The target is an EfeO-type cupredoxin-like domain-containing protein from an unclassified Bdellovibrio, and the sequence used may be a single domain of it. The binder is a nanobody of 115 residues, numbered sequentially along the chain.

Target sequence: MKKIFIALVAILNLQIAYAKDKPQTISLSVTENGFEPSEIKVKPGTHVILKVTRKTDQTCATEIQIKEKKIKQKLDKDKVATVDIGTLQKGDIRFACGMDMISGHIIAE

Starting nanobody: EVQLVESGGGLVQTGDSLRLSCAASGSTFIIDSMAWFRQAPGKQRELVARVLLDGSTKYADFAKVRFTISRDTAKQTVYLQMSSLRPEDTAVYYCAVILKYTLYWGQGTQVTVSS

The predicted pose of the binder on its target:
Amino acid sequence: MKKIFIALVAILNLQIAYAKDKPQTISLSVTENGFEPSEIKVKPGTHVILKVTRKTDQTCATEIQIKEKKIKQKLDKDKVATVDIGTLQKGDIRFACGMDMISGHIIAE
Amino acid sequence: EVQLVESGGGLVQTGDSLRLSCAASGSTFIIDSMAWFRQAPGKQRELVARVLLDGSTKYADFAKVRFTISRDTAKQTVYLQMSSLRPEDTAVYYCAVILKYTLYWGQGTQVTVSS
């Protein structure tokens, strides 16, 4: 009598958890003097989320635009607007008011 | 510190023209953007027009036909030519400039248009 041993490959796979890099959340205010801060530095490969709050009516920034990302976002006074700008490569990303007058930038370096 | 000196406001009649001027002084840097805003009593301050260093312009819808913004970069001066003025154009007109990402405001000049 031949006994056949079936070797079961034990599939005790550690679940490969997706390594999720937590997005970096950056607060941005619109005041009478423009965007504050107007310069933001991050490392290349950072996923950036802006939390934008317009604190004044004395501004052109009733919306924020990021032309490189084709983003336009209305900024209601005293309400937080969440703007996901994605993962940034090495470079300089400009953000501006809807009239392209007041601005700031995010430098990934 | 940059200083803004506005001029050219006053009391005029419906249909008149005015030219506003704003000279920026006290800066060792070239001003990036220059603009005019206005604020009527009880209303929010609103952009009238702006001009960039490259000469490109943008206007609010109410201003597109009757108003012209221009700048003299050598004099660091911005102008607003206002034509066919109406009572609803009555406001304080503010000069504004951008220097190093910061918006600077003039003290304003009153424009009053009588019917």

The site on the target is mostly loops, including Glu32 to Gly34, Asp57 to Cys60 and Gly98 to Ile102, bordered by strand residues such as Arg94 and Ser103. Every structure and outcome here is computed, reflecting a model's judgment of the interface rather than a measurement. Each round applies one or two swaps to the parent, the best design so far.

## Round 1: R50N and L103F

In CDR2, Arg50 hydrogen-bonds to the backbone of target Met99 and lies against Met101. In CDR3, Leu103 bonds through its backbone to target Asn33 and touches Ile102. Swapping both is predicted to diminish binding sharply, and the parent stays. The model cannot place the variant reliably. Asparagine may be too short or phenylalanine too bulky, but the effects cannot be separated.

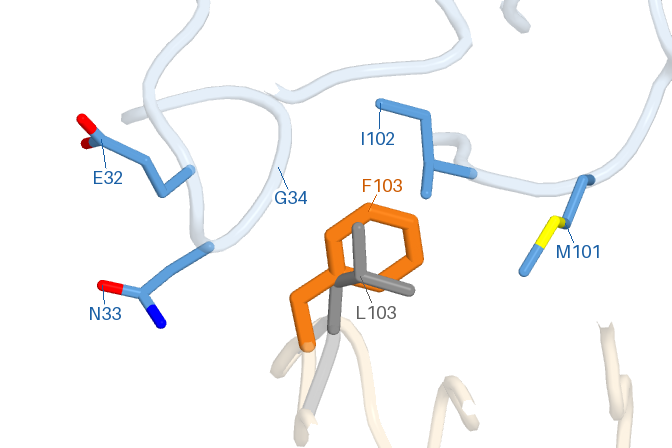
L103F, laid onto the parent's pose near target Asn33, Met101 and Ile102, with the old side chain gray, the new one orange and target residues blue. These views use one predicted model apiece and draw its polar contacts as dashes; the text counts only contacts that most of the models share.

## Round 2: S33R

Ser33, in CDR1, only grazes target Met101. With arginine here, the nanobody is more likely to bind, by the model, and becomes the parent. Arg33 forms a salt bridge with target Asp100, bonds to its backbone and rests against Met101. Reaching this acidic residue apparently outweighs the nearby positive charge of target Arg94.

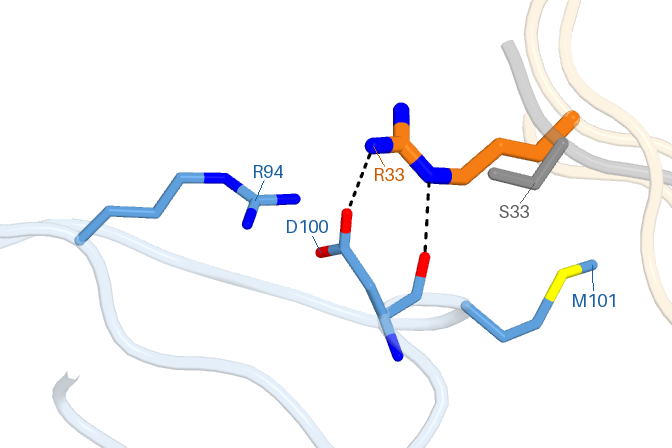
S33R beside target Arg94, Asp100 and Met101.

## Round 3: R33K and L103G

These swaps replace Arg33, paired with target Asp100, and Leu103, which touches target Asn33 and Ile102. The variant ranks far lower and is dropped. Lys33 keeps the backbone bond to Asp100 but not the salt bridge, while Gly103 keeps its backbone bonds to Asn33 and loses the side-chain packing. Binder Arg50 also releases target Met99. Backbone bonds alone seem insufficient, though either swap could be responsible.

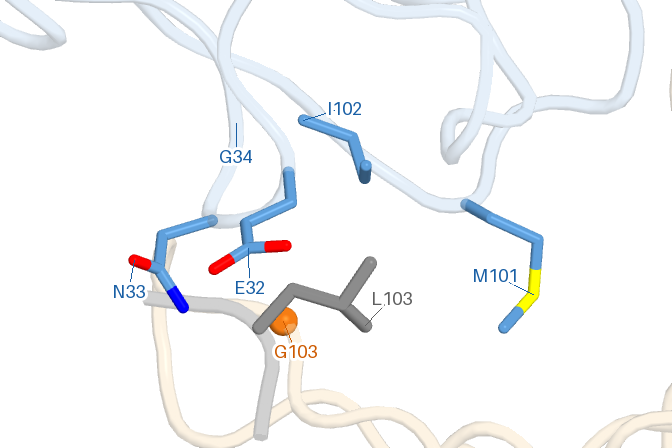
L103G near target Asn33, Met101 and Ile102.

## Round 4: I98F and T102R

Within CDR3, Ile98 contacts target Met101 and Ile102, and Thr102 brushes target Asn33. Together the swaps are predicted to boost binding, and both are carried forward. Phe98 meets target Ile102 and Ser103, and Arg102 lies along Asn33. Binder Arg33 trades Asp100 for hydrogen bonds to target Ser103 and the Met101 backbone, while Leu103 gains contact with Met101. The larger side chains may fill the interface better.

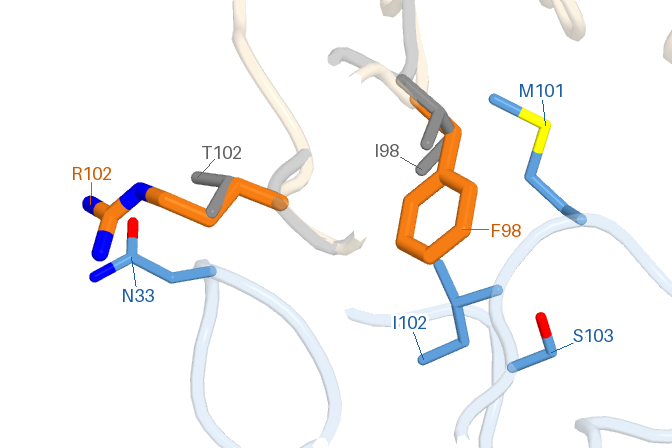
I98F and T102R with target Asn33, Met101, Ile102 and Ser103.

## Round 5: K58W and Y59L

Lys58, in CDR2, touches target Met99 and sits near the like charge of target Lys67; neighboring Tyr59 hardly reaches Met99. The new pair is expected to make a weaker binder and is not kept. Trp58 still meets Met99, Leu59 has no lasting contact, and binder Trp105 leaves target Gln58. These small changes do not clearly explain the decline.

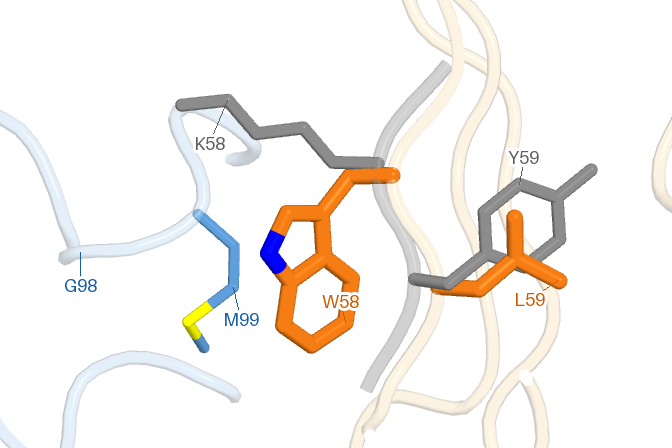
K58W and Y59L beside target Gly98 and Met99.

## Round 6: F98I and Y101G

Both aromatic rings in CDR3 are replaced: Phe98, against target Ile102 and Ser103, and Tyr101, across target Ser38, Ser103 and Gly104. By the model, the result is far less likely to bind, so the parent stands. No dependable pose emerges. Since isoleucine was tolerated at 98 in the starting design, suspicion falls on losing the tyrosine, without proof.

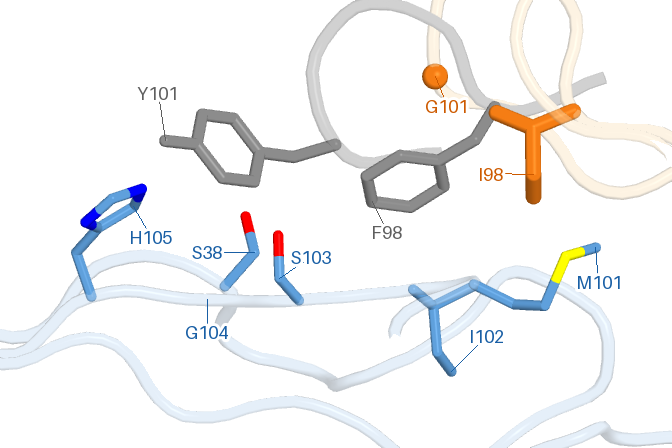
F98I and Y101G near target Ser38 and Met101 to His105.

## Round 7: Y101R

Tyr101 alone now gives up its place over target Ser38, Ser103 and Gly104. The design ranks lower and is set aside. Arg101 touches and hydrogen-bonds to Ser38, but misses the other residues. A flat ring probably covers these small strand residues better than a flexible, charged chain.

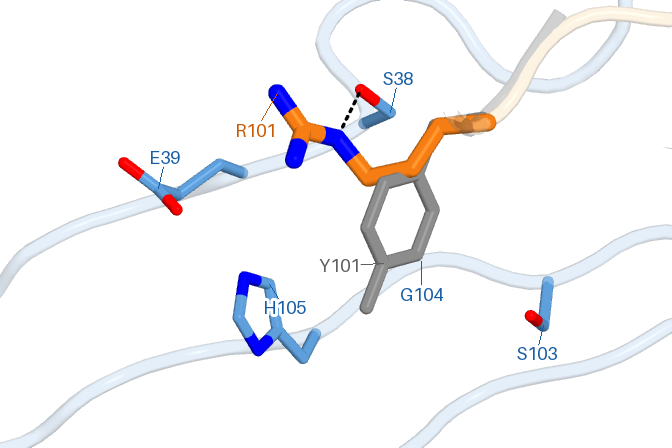
Y101R with target Ser38, Glu39 and Ser103 to His105.

## Round 8: A35S and F98A

Ala35, in CDR1, sits against target Met101, and Phe98 against target Ile102 and Ser103. Predicted binding falls steeply with these swaps, and neither is retained. Ser35 and Ala98 both touch Met101, but the ring's contacts vanish, and binder Arg33 returns from target Ser103 to Asp100. A gap at 98, or a hydroxyl beside nonpolar methionine, could account for the loss.

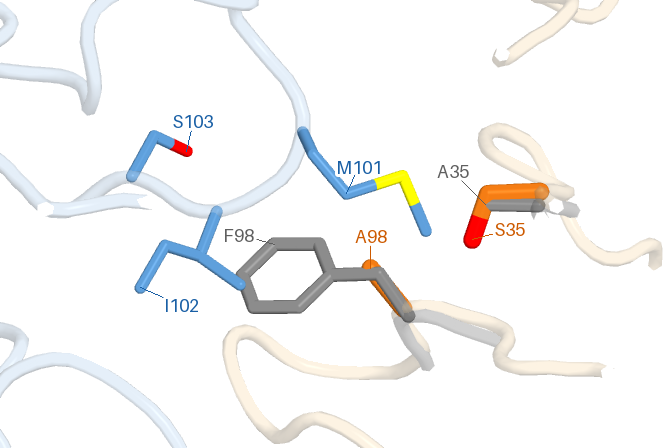
F98A and A35S near target Met101, Ile102 and Ser103.

## Round 9: A35I

This swap enlarges Ala35, whose methyl group meets target Met101. A much weaker binder is expected, leaving the parent in place. Ile35 still touches Met101, but binder Arg50 loses its bond to target Met99, Arg33 loses its bond to target Ser103, and Leu103 separates from Met101. The branched side chain likely crowds the methionine and disturbs the fit around it.

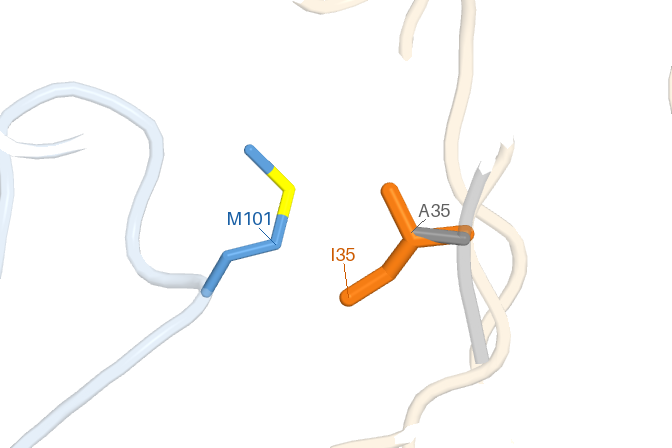
A35I against target Met101.

## Round 10: K58S

Lys58, which lies against target Met99 near target Lys67, is shortened to serine. The ranking is essentially unchanged, and the parent is kept. Ser58 only skims Met99, and the like-charge pairing is gone. Either the position contributes little, or lost packing and relieved repulsion cancel.

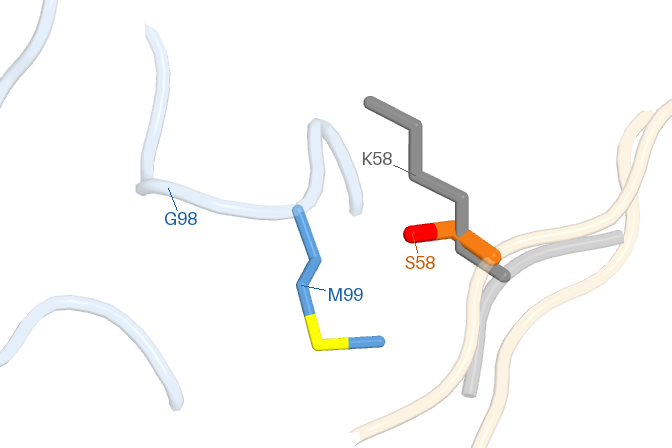
K58S beside target Gly98 and Met99.

## Round 11: F98H and Y101G

The swaps remove Phe98 from target Ile102 and Ser103, and Tyr101 from target Ser38, Ser103 and Gly104. This combination ranks far below the parent and goes no further. His98 contacts target Met101 and Ile102, but Gly101 makes only glancing contacts, and binder Arg33 shifts back to target Asp100. Uncovering the strand is a plausible cause, though the more polar ring at 98 may contribute.

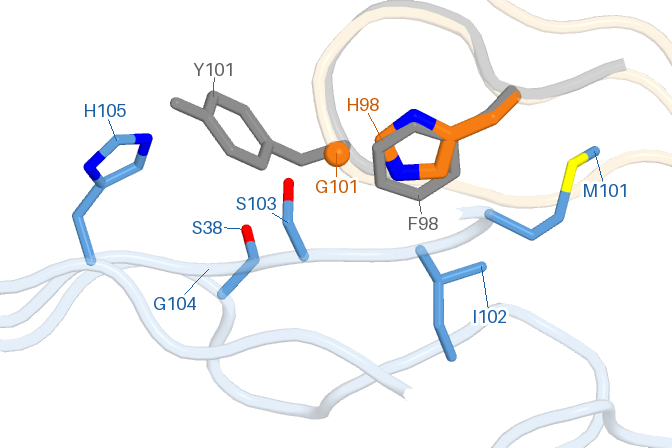
Y101G and F98H near target Ser38 and Met101 to His105.

## Round 12: F98L and R102K

Conservative swaps replace Phe98, on target Ile102 and Ser103, and Arg102, on target Asn33. The model finds this variant less likely to bind, and it is discarded. Leu98 meets target Met101 and Ile102 but not Ser103, while Lys102 scarcely reaches Asn33. Binder Arg33 again reverts to target Asp100. Hydrophobicity and charge are preserved, which suggests that shape and reach matter.

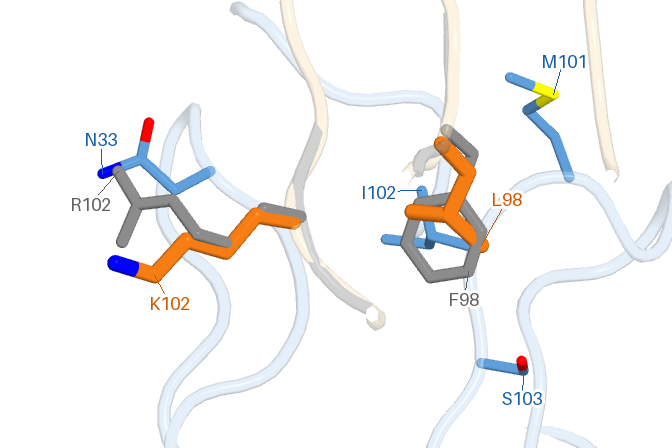
F98L and R102K with target Asn33, Met101, Ile102 and Ser103.

## Round 13: A35M and R50L

Ala35 and Arg50 both touch target Met101, and Arg50 also bonds to the backbone of target Met99. Replacing them is predicted to diminish binding greatly, so the parent remains. Met35 contacts Met101, whereas Leu50 makes only faint contact and cannot supply the side-chain hydrogen bond. Crowding at 35 and the missing bond may both contribute.

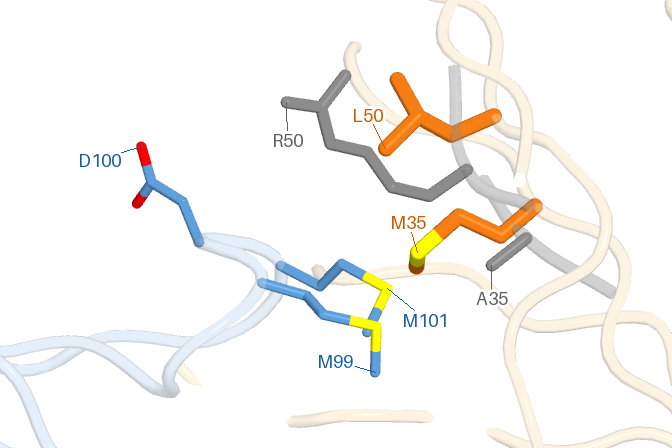
R50L and A35M beside target Met99, Asp100 and Met101.

## Round 14: L52K and L103M

Leu52, in CDR2, has no regular partner on the target. Leu103 bonds backbone to backbone with target Asn33 and touches Met101 and Ile102. The variant is expected to be a stronger binder and becomes the parent. Lys52 forms a salt bridge with target Asp100 despite nearby Arg94, and binder Arg33 regains its own bridge while keeping target Ser103. Met103 preserves leucine's contacts. The added charge pairing is the likelier explanation, though neither swap is tested alone.

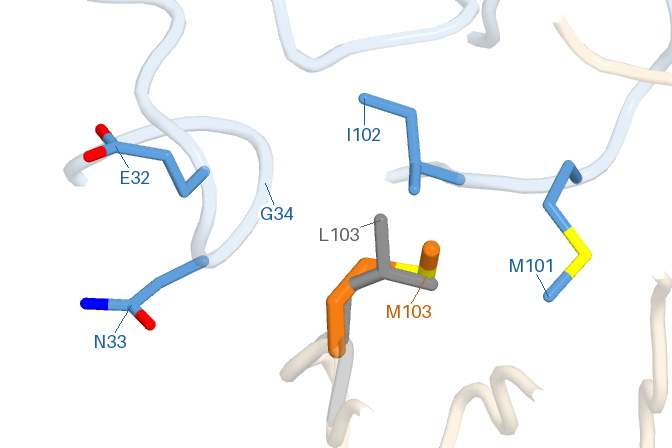
L103M near target Asn33, Met101 and Ile102.

## Round 15: M103T

Met103, held at target Asn33 and lying against Met101 and Ile102, becomes threonine. The design ranks much lower and is not adopted. The model finds no trustworthy arrangement for the complex. Short, polar and branched near the backbone, threonine probably cannot cover the nonpolar patch that leucine and methionine reach.

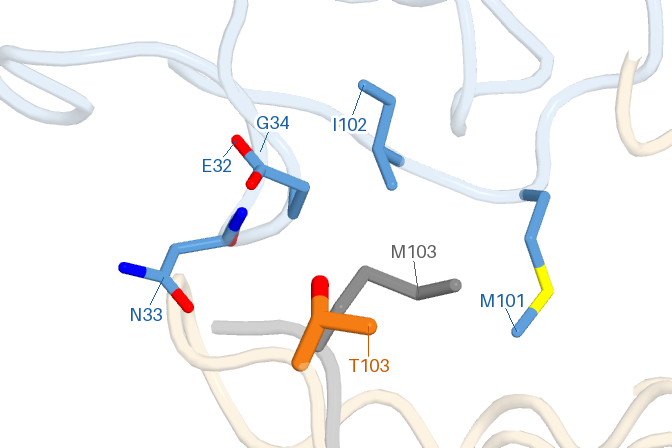
M103T, laid onto the parent's pose near target Asn33, Met101 and Ile102.

## Round 16: F98M and R102V

Phe98 now touches target Met101, Ile102 and Ser103, while Arg102 rests on target Asn33. With both swapped, the nanobody is far less likely to bind, by the model, and the parent is retained. Met98 keeps Met101 and Ile102 but misses Ser103, and Val102 only brushes Asn33. The losses resemble those of round 12, although they do not explain why this drop is larger.

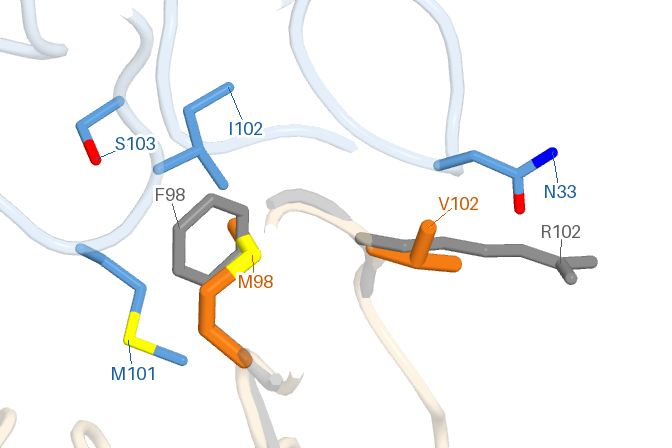
F98M and R102V with target Asn33, Met101, Ile102 and Ser103.

## The resulting design and its interface

The best design is that of round 14, carrying S33R, L52K, I98F, T102R and L103M. It ranks far higher than the start, and its interface is modelled with confidence.

Final nanobody: EVQLVESGGGLVQTGDSLRLSCAASGSTFIIDRMAWFRQAPGKQRELVARVKLDGSTKYADFAKVRFTISRDTAKQTVYLQMSSLRPEDTAVYYCAVFLKYRMYWGQGTQVTVSS

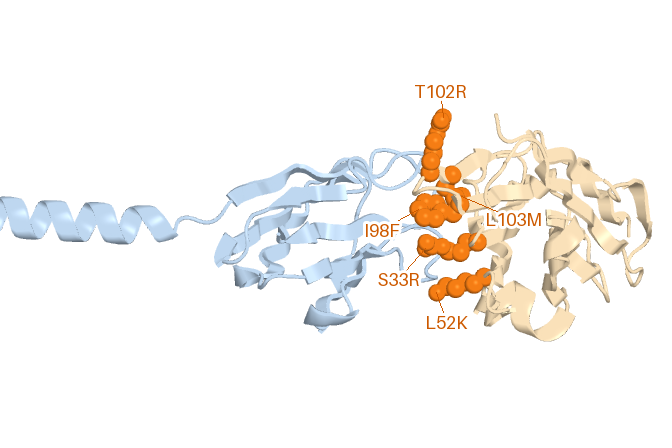
The final complex, with the target pale blue, the binder pale orange and side chains that differ from the start as orange spheres.

The predictions favor a close, largely nonpolar fit around target Met101 and Ile102, with a small alanine at binder position 35, leucine or methionine at 103, and phenylalanine at 98. The last is supported only by paired swaps, as is arginine at 102 against target Asn33. They also favor long, positive side chains at binder positions 33 and 52 facing target Asp100, arginine at 50 to bond with the backbone of target Met99, and tyrosine at 101 over target Ser38, Ser103 and Gly104. Binder position 58 accepts lysine or serine about equally. The changes they most clearly disfavor are added bulk at 35, a short polar side chain at 103, and loss of the ring at 101.